The target is a bacterial ABM domain-containing protein.

Target sequence: MHARATFTQVQPDKLDEAIRIYHDSIVPAAKQQRGFKNLLLLTDRTSGKCITISTWETEADLKANEDSGYYKQQLDKLAPYLSGSATRDIYEVSEAVMAMQ

Starting nanobody, numbered sequentially along the chain: QVQLVESGGGLVQAGGSLRLSCVVSGSTSNVLTSGWYRQAPGKQRELVAAISSGGYIAYVDSVKGRFTISKDNAKKTVYLQMNSLKPEDTADYFCNLLLYGDTFTEVWGQGTQVTVSS

In silico complex, binder last:
Amino acid sequence: MHARATFTQVQPDKLDEAIRIYHDSIVPAAKQQRGFKNLLLLTDRTSGKCITISTWETEADLKANEDSGYYKQQLDKLAPYLSGSATRDIYEVSEAVMAMQ
Amino acid sequence: QVQLVESGGGLVQAGGSLRLSCVVSGSTSNVLTSGWYRQAPGKQRELVAAISSGGYIAYVDSVKGRFTISKDNAKKTVYLQMNSLKPEDTADYFCNLLLYGDTFTEVWGQGTQVTVSS
Repeated sequence: MHARATFTQVQPDKLDEAIRIYHDSIVPAAKQQRGFKNLLLLTDRTSGKCITISTWETEADLKANEDSGYYKQQLDKLAPYLSGSATRDIYEVSEAVMAMQ
Repeated sequence: QVQLVESGGGLVQAGGSLRLSCVVSGSTSNVLTSGWYRQAPGKQRELVAAISSGGYIAYVDSVKGRFTISKDNAKKTVYLQMNSLKPEDTADYFCNLLLYGDTFTEVWGQGTQVTVSS
């Protein structure tokens, strides 16, 4: 299992709009992608710093997803709300645990 | 290497209009966002308008309905049409690009002054 981590800065007064775009558009689109497993959106409302972590069944699925242009298309939806520089990194998921309710 | 040159600033009466242009030299294939920022004397630089490569647009609330961002990909130019100008819009206006890649990089222009007189 592999993960893509995107580190962004959102204008703090636009953070709720960014979160709505995730809920209404990005998350539904992600659920349709081959190999998609999970998505976490982490936000700091004071600073506007955001981390998006998506997990994928295989490295090949993640690579095909990027090569298709899907990731850039989702970034385009958020891009007007971004300020400053951003980074994107790929990781192997070495340990993943979800607590049962 | 990407460079930005703004033009179209000047002195205008309140209620008037200006169109700012930002000409991009170099490759534009990796542009994620094109934007206009402004900085008034003694204030921090603020986003005015941004347009993504896919056409998604955002404005700061104070300019909605008055300003329009657009781009011409063939001319590698980003525009800001400013209508119904107010003295509060007086500032240096800067063009900005966010470049997509393994790391995301900003590019800034030198700015163009807009002065709105009452």

No one has measured binding here; every structure and effect described is a computer prediction.

## Ser52Arg

Ser52Arg is likely to be very detrimental to binding, relative to the starting design. The nanobody's Ser52, in CDR2, hydrogen bonds to the backbone of target Asp76 and nestles against Asp76 and Pro80. Arginine might seem a natural partner for an aspartate, but the variant has no reliable docked structure. The long side chain probably cannot fit where serine sits so close to the helix. The starting design remains the running best.

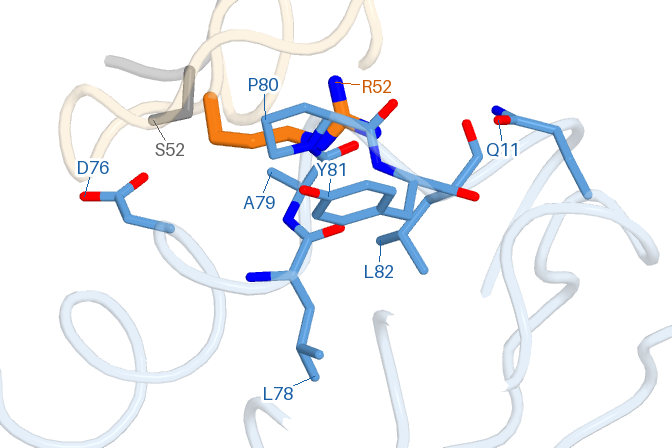
Ser52Arg laid onto the earlier design's pose near target Asp76, Ala79 and Pro80, with the old side chain gray, the new one orange and target residues blue. Only one of the repeated predictions is pictured each time, with dashes for its possible hydrogen bonds; the text counts only contacts that most of the models share.

## Gly54Phe

Honestly, the Gly54Phe mutant looks like a step backward in the prediction. Binder Gly54, also in CDR2, hydrogen bonds through its backbone to target Asp76. With phenylalanine there, the nanobody's placement becomes uncertain. A bulky ring may disturb the turn that presents this backbone, and the mutation is dropped.

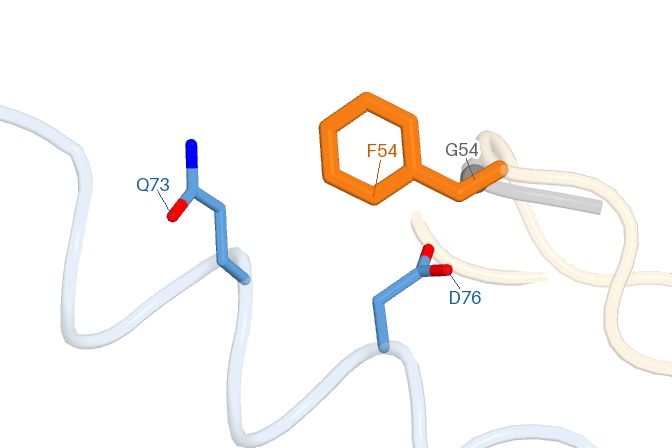
Gly54Phe beside target Gln73 and Asp76.

## Asn30Asp and Phe104Met

Owing to Asn30Asp and Phe104Met together, the modelled complex strengthens. In the binder's CDR1, Asn30 has no consistent contact, whereas Asp30 forms a salt bridge with target Lys72. In CDR3, Met104 keeps phenylalanine's packing on target Leu75 and Ala86 and its backbone hydrogen bond with Ala86, and also reaches Thr87. Nearby, binder Asp102 gains a backbone hydrogen bond with target Arg88.

Both the charge pairing and the closer fit along the target's strand are plausible benefits, and this variant cannot separate them. The pair becomes the running best.

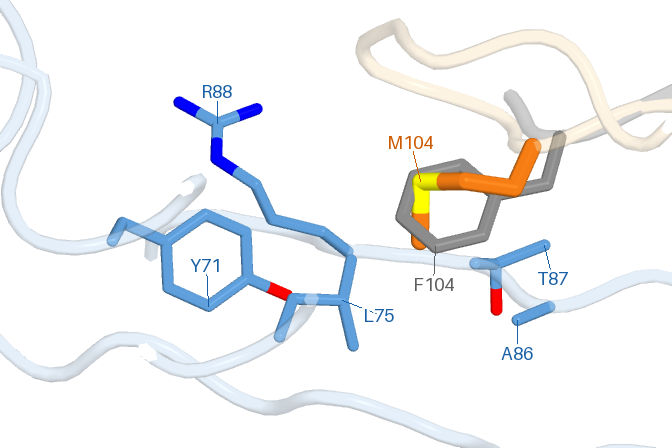
Phe104Met among target Leu75, Ala86, Thr87 and Arg88.

## Leu32Tyr

The Leu32Tyr variant's predicted grip on the target is far looser than before. Binder Leu32, in CDR1, lies against the target helix at Leu75, Asp76 and Ala79. Tyrosine leaves no dependable binding pose, suggesting that its long, rigid side chain is too much for this spot. Leucine stays.

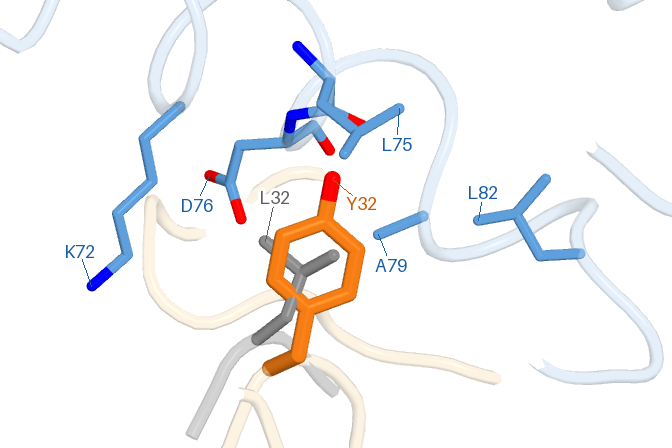
Leu32Tyr facing target Leu75, Asp76 and Ala79.

## Glu106His

If Glu106His were made, binding would probably be improved. The binder's Glu106, in CDR3, simply rests against Gly84 in a target loop. Histidine keeps that contact and adds a hydrogen bond to the Gly84 backbone. Its ring can donate a hydrogen bond to an exposed carbonyl, which a charged glutamate cannot, and that may explain the gain. His106 joins the running best.

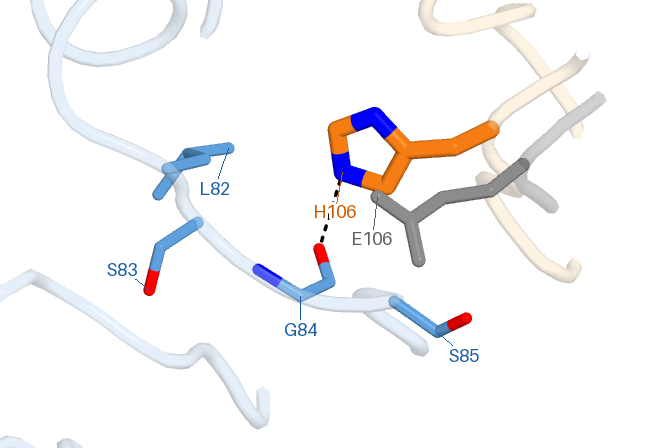
Glu106His next to the target loop from Leu82 to Ser85.

## Met104Trp

What happens to predicted binding with Met104Trp is that it drops sharply. Like methionine, the binder's tryptophan touches target Leu75 and Ala86 and keeps the backbone bond to Ala86. It also reaches Thr8 and Leu82, but gives up Thr87.

Meanwhile, binder Asp102 loses both its salt bridge and its backbone bond with target Arg88, and binder Leu32 slips off Asp76. The large ring seems to make room for itself by displacing its neighbors, so Met104 is kept.

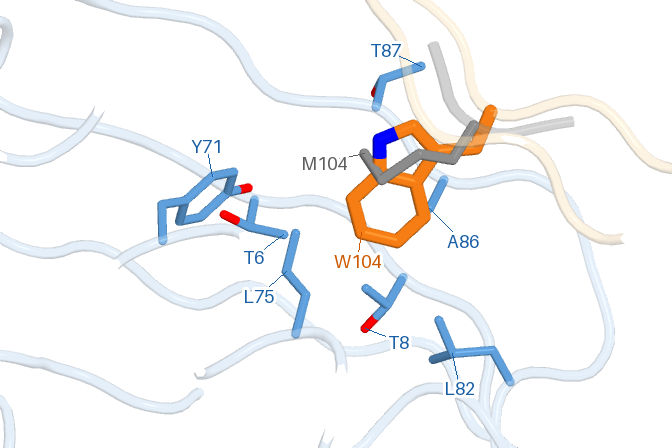
Met104Trp surrounded by target Thr8, Leu75, Leu82, Ala86 and Thr87.

## Gly55Tyr

Gly55Tyr is likely to be neutral for binding, relative to the running best. Binder Gly55, in CDR2, only grazes target Asp76, and tyrosine finds no lasting contact. The ring presumably points into solvent, where it neither helps nor interferes. The mutation is not carried forward.

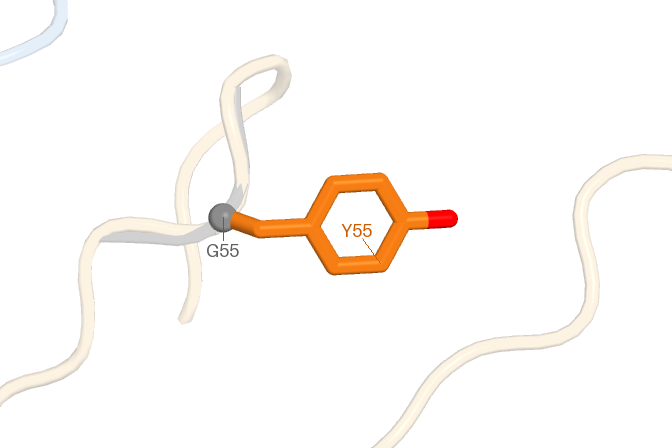
Gly55Tyr, with no target residue near enough to be drawn.

## Met104Phe

Honestly, the Met104Phe mutant looks like a step backward for computed binding. It restores the binder's original residue while keeping Asp30 and His106, so it tests methionine's own contribution.

Phenylalanine touches the same target residues, Leu75, Ala86 and Thr87, and the differences lie next door. Binder Gly101 gains a backbone hydrogen bond to target Arg88, but Asp102 loses its backbone pairing with that residue, and binder Thr103 leaves Thr87. Flexible methionine apparently lets CDR3 lie along the strand better than either aromatic ring does, and it stays.

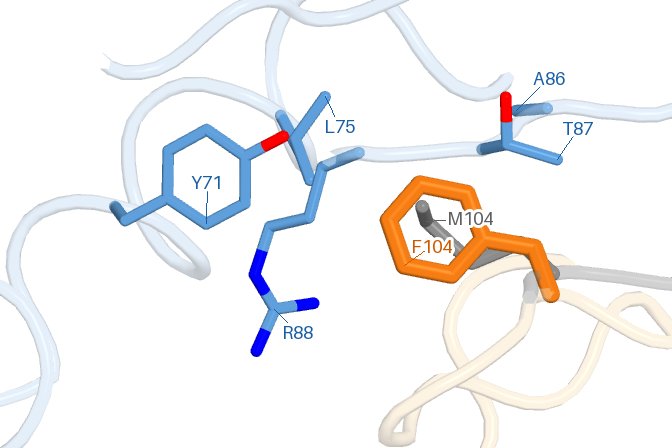
Met104Phe near target Leu75, Ala86, Thr87 and Arg88.

## Leu32Thr

Owing to Leu32Thr, the predicted complex weakens. The shorter, more polar threonine loses target Leu75 and only brushes Asp76 and Ala79. Binder Thr33 settles onto Ala79, but Met104 loses touch with target Thr87. Leucine's hydrophobic reach appears to matter, and the running best is unchanged.

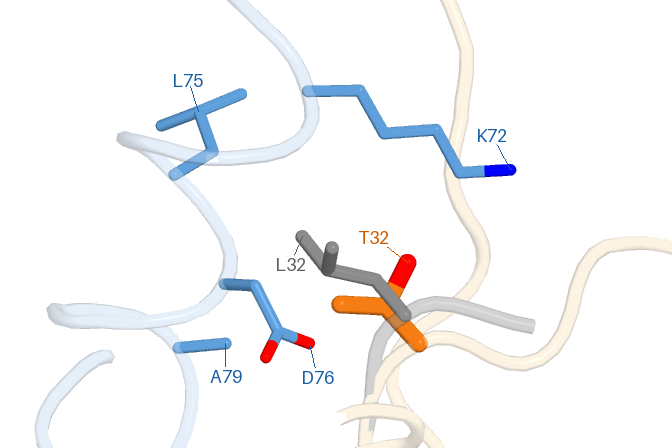
Leu32Thr opposite target Leu75, Asp76 and Ala79.

## Leu32Ile and Ala50Thr

With Leu32Ile and Ala50Thr, the nanobody's modelled grip is much looser than before. Binder Leu32 had covered target Leu75, Asp76 and Ala79, while Ala50 in CDR2 sat against Pro80. The variant cannot be placed on the target with confidence. Both new side chains branch close to the backbone, which could be awkward in a snug interface, but either might be responsible. Neither is kept.

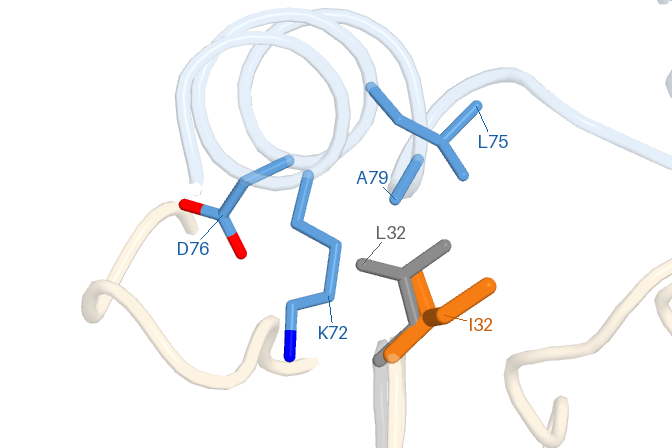
Leu32Ile alongside target Leu75, Asp76 and Ala79.

## Thr33Ala

If Thr33Ala were made, binding would probably be better. Binder Thr33, in CDR1, hydrogen bonded to the backbone of target Ala79 in the starting design, but in the running best it merely skims Ala79 and Pro80. Alanine packs directly on Ala79, and binder His106 gains a hydrogen bond to the backbone of target Leu82.

Trimming a polar group that no longer has a partner may let the surfaces settle closer together. This variant becomes the running best.

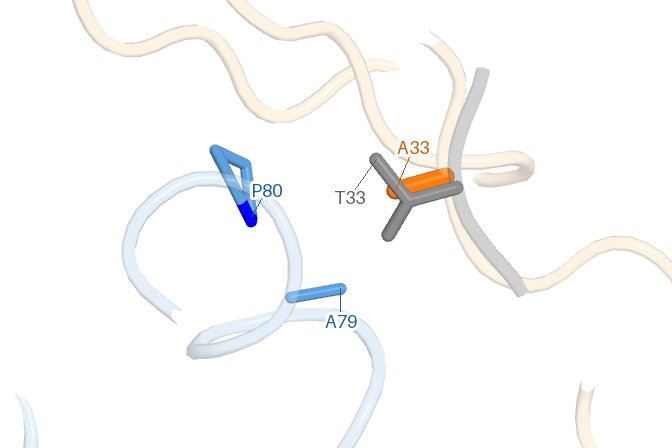
Thr33Ala beside target Ala79 and Pro80.

## Leu32Phe and Met104Phe

With Leu32Phe and Met104Phe, what happens to expected binding is that it falls steeply. Binder Phe32 keeps leucine's contacts and extends to target Lys72, while Phe104 lacks methionine's contact with Thr87. The salt bridge from binder Asp30 to Lys72 disappears, as does binder Tyr100's packing on target Leu75.

Phe104 was already unfavorable alone, and the ring at 32 may add to the damage by crowding Lys72, though it is not tested separately. Both are discarded.

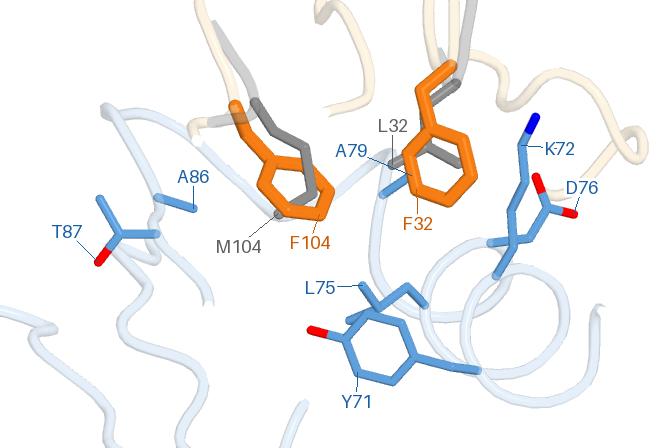
Leu32Phe and Met104Phe near target Lys72, Leu75, Ala79, Ala86 and Thr87.

## Ser53Glu and Gly54Ser

Together, Ser53Glu and Gly54Ser are likely to leave binding about where the running best has it. Both CDR2 positions keep their backbone hydrogen bonds to target Asp76. The side-chain bond from binder Ser53 is lost, but the new Ser54 supplies one to the same aspartate. This looks like an even trade, and it suggests that position 54 can take a small polar residue. The pair is not adopted.

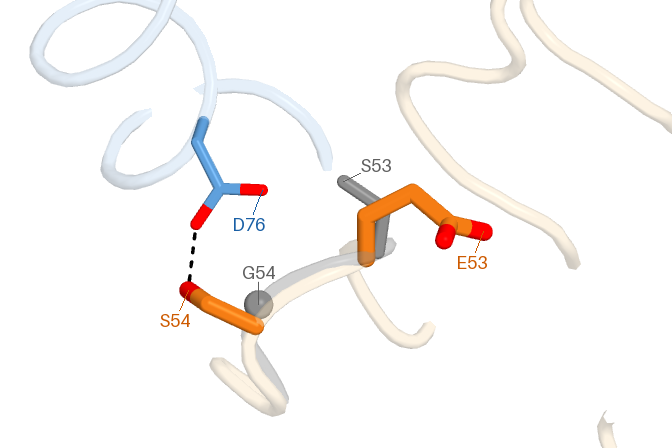
Ser53Glu and Gly54Ser around target Asp76.

## Ser52Tyr and Gly54Ser

Honestly, the mutant with Ser52Tyr and Gly54Ser looks like a big step backward in the model. In the running best, binder Ser52 hydrogen bonds to both the backbone and side chain of target Asp76 and touches Pro80, while Gly54 also bonds to Asp76. The variant has no convincing docked arrangement.

Ser54 was tolerated alongside Glu53, so tyrosine is the likelier cause, echoing the trouble with arginine at 52. The running best stands.

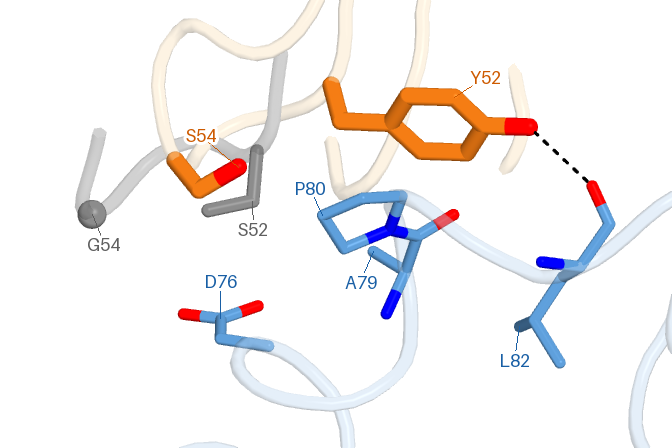
Ser52Tyr and Gly54Ser near target Asp76, Ala79 and Pro80.

## Met104Phe and His106Asp

Owing to the combination of Met104Phe and His106Asp, the computed complex weakens greatly. Binder Phe104 again misses target Thr87. Asp106 still touches Gly84 and finds hydrogen bonds to Ser85, but gives up histidine's bonds to the Leu82 and Gly84 backbone and its packing on Ser83. In the binder framework, Leu47 trades its backbone bond to target Gln11 for simple packing.

Phe104 probably explains part of the loss, although an acid faring poorly at 106 would fit the earlier gain from replacing glutamate. Neither mutation is retained.

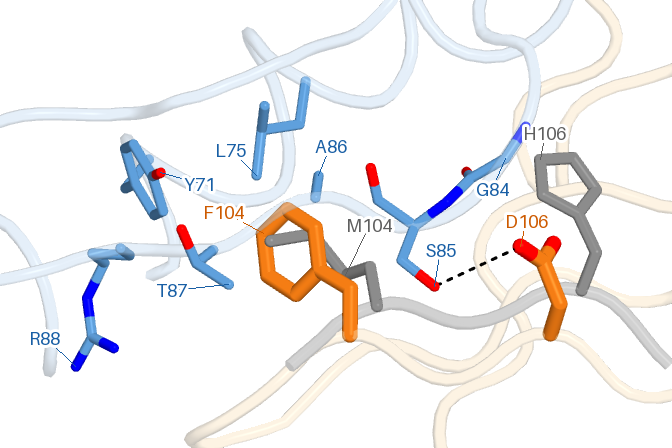
Met104Phe and His106Asp by target Leu75 and the stretch from Gly84 to Arg88.

## Ala50Leu and Gly54Leu

The predicted grip of the variant with Ala50Leu and Gly54Leu is far looser than before. Locally, little seems amiss: binder Leu50 still touches target Pro80, and Leu54 keeps its backbone bond to Asp76 while packing on Gln73 and Asp76.

Elsewhere, however, binder Asp30 loses its salt bridge with Lys72, Leu47 its bond to Gln11, and Ser52 its bond to the Asp76 backbone. Added bulk at one or both positions may push the nanobody out of register, and the pair is dropped.

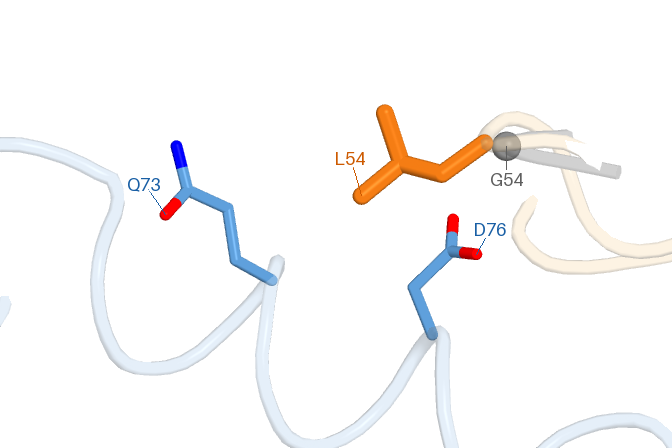
Gly54Leu against target Gln73 and Asp76.

## The resulting design

The best design overall carries Asn30Asp, Thr33Ala, Phe104Met and Glu106His. It is predicted to bind far better than the starting nanobody, with a confidently modelled interface.

Final sequence: QVQLVESGGGLVQAGGSLRLSCVVSGSTSDVLASGWYRQAPGKQRELVAAISSGGYIAYVDSVKGRFTISKDNAKKTVYLQMNSLKPEDTADYFCNLLLYGDTMTHVWGQGTQVTVSS

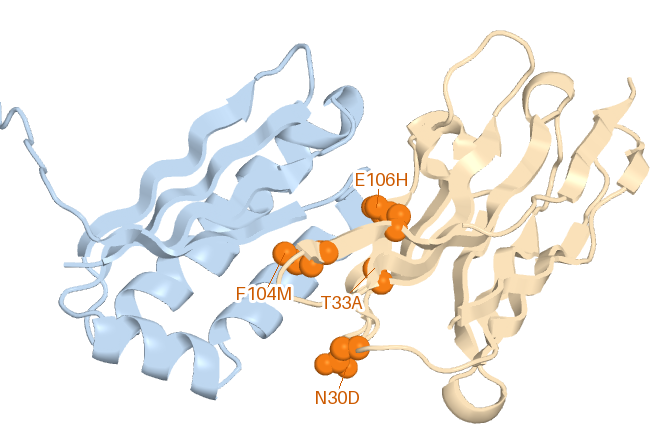
The whole final complex, with the target pale blue, the binder pale orange and the side chains that differ from the start as orange spheres.

## What this target wants

The predictions favor a close fit to the target's helical surface from Lys72 to Pro80. That means leucine at binder position 32 to cover Leu75 and Ala79, alanine at 33 and 50, and small residues at 52 to 54 whose hydroxyls and backbone surround Asp76. Aspartate at 30 pairs with Lys72, though its benefit is never tested alone.

Along the adjoining loop and strand, they favor histidine at binder position 106 to bond with the Leu82 and Gly84 backbone, and flexible methionine at 104, with Asp102 holding its salt bridge to target Arg88.

The main thing to avoid is extra bulk: aromatic rings at 32 and 104, and large residues at 52 and 54. Shrinking Leu32 to threonine also costs predicted binding, while acids at 106 and larger residues at 50 look doubtful. On this target, a side chain that touches more is often a poor bargain if its neighbors lose their hydrogen bonds and salt bridges.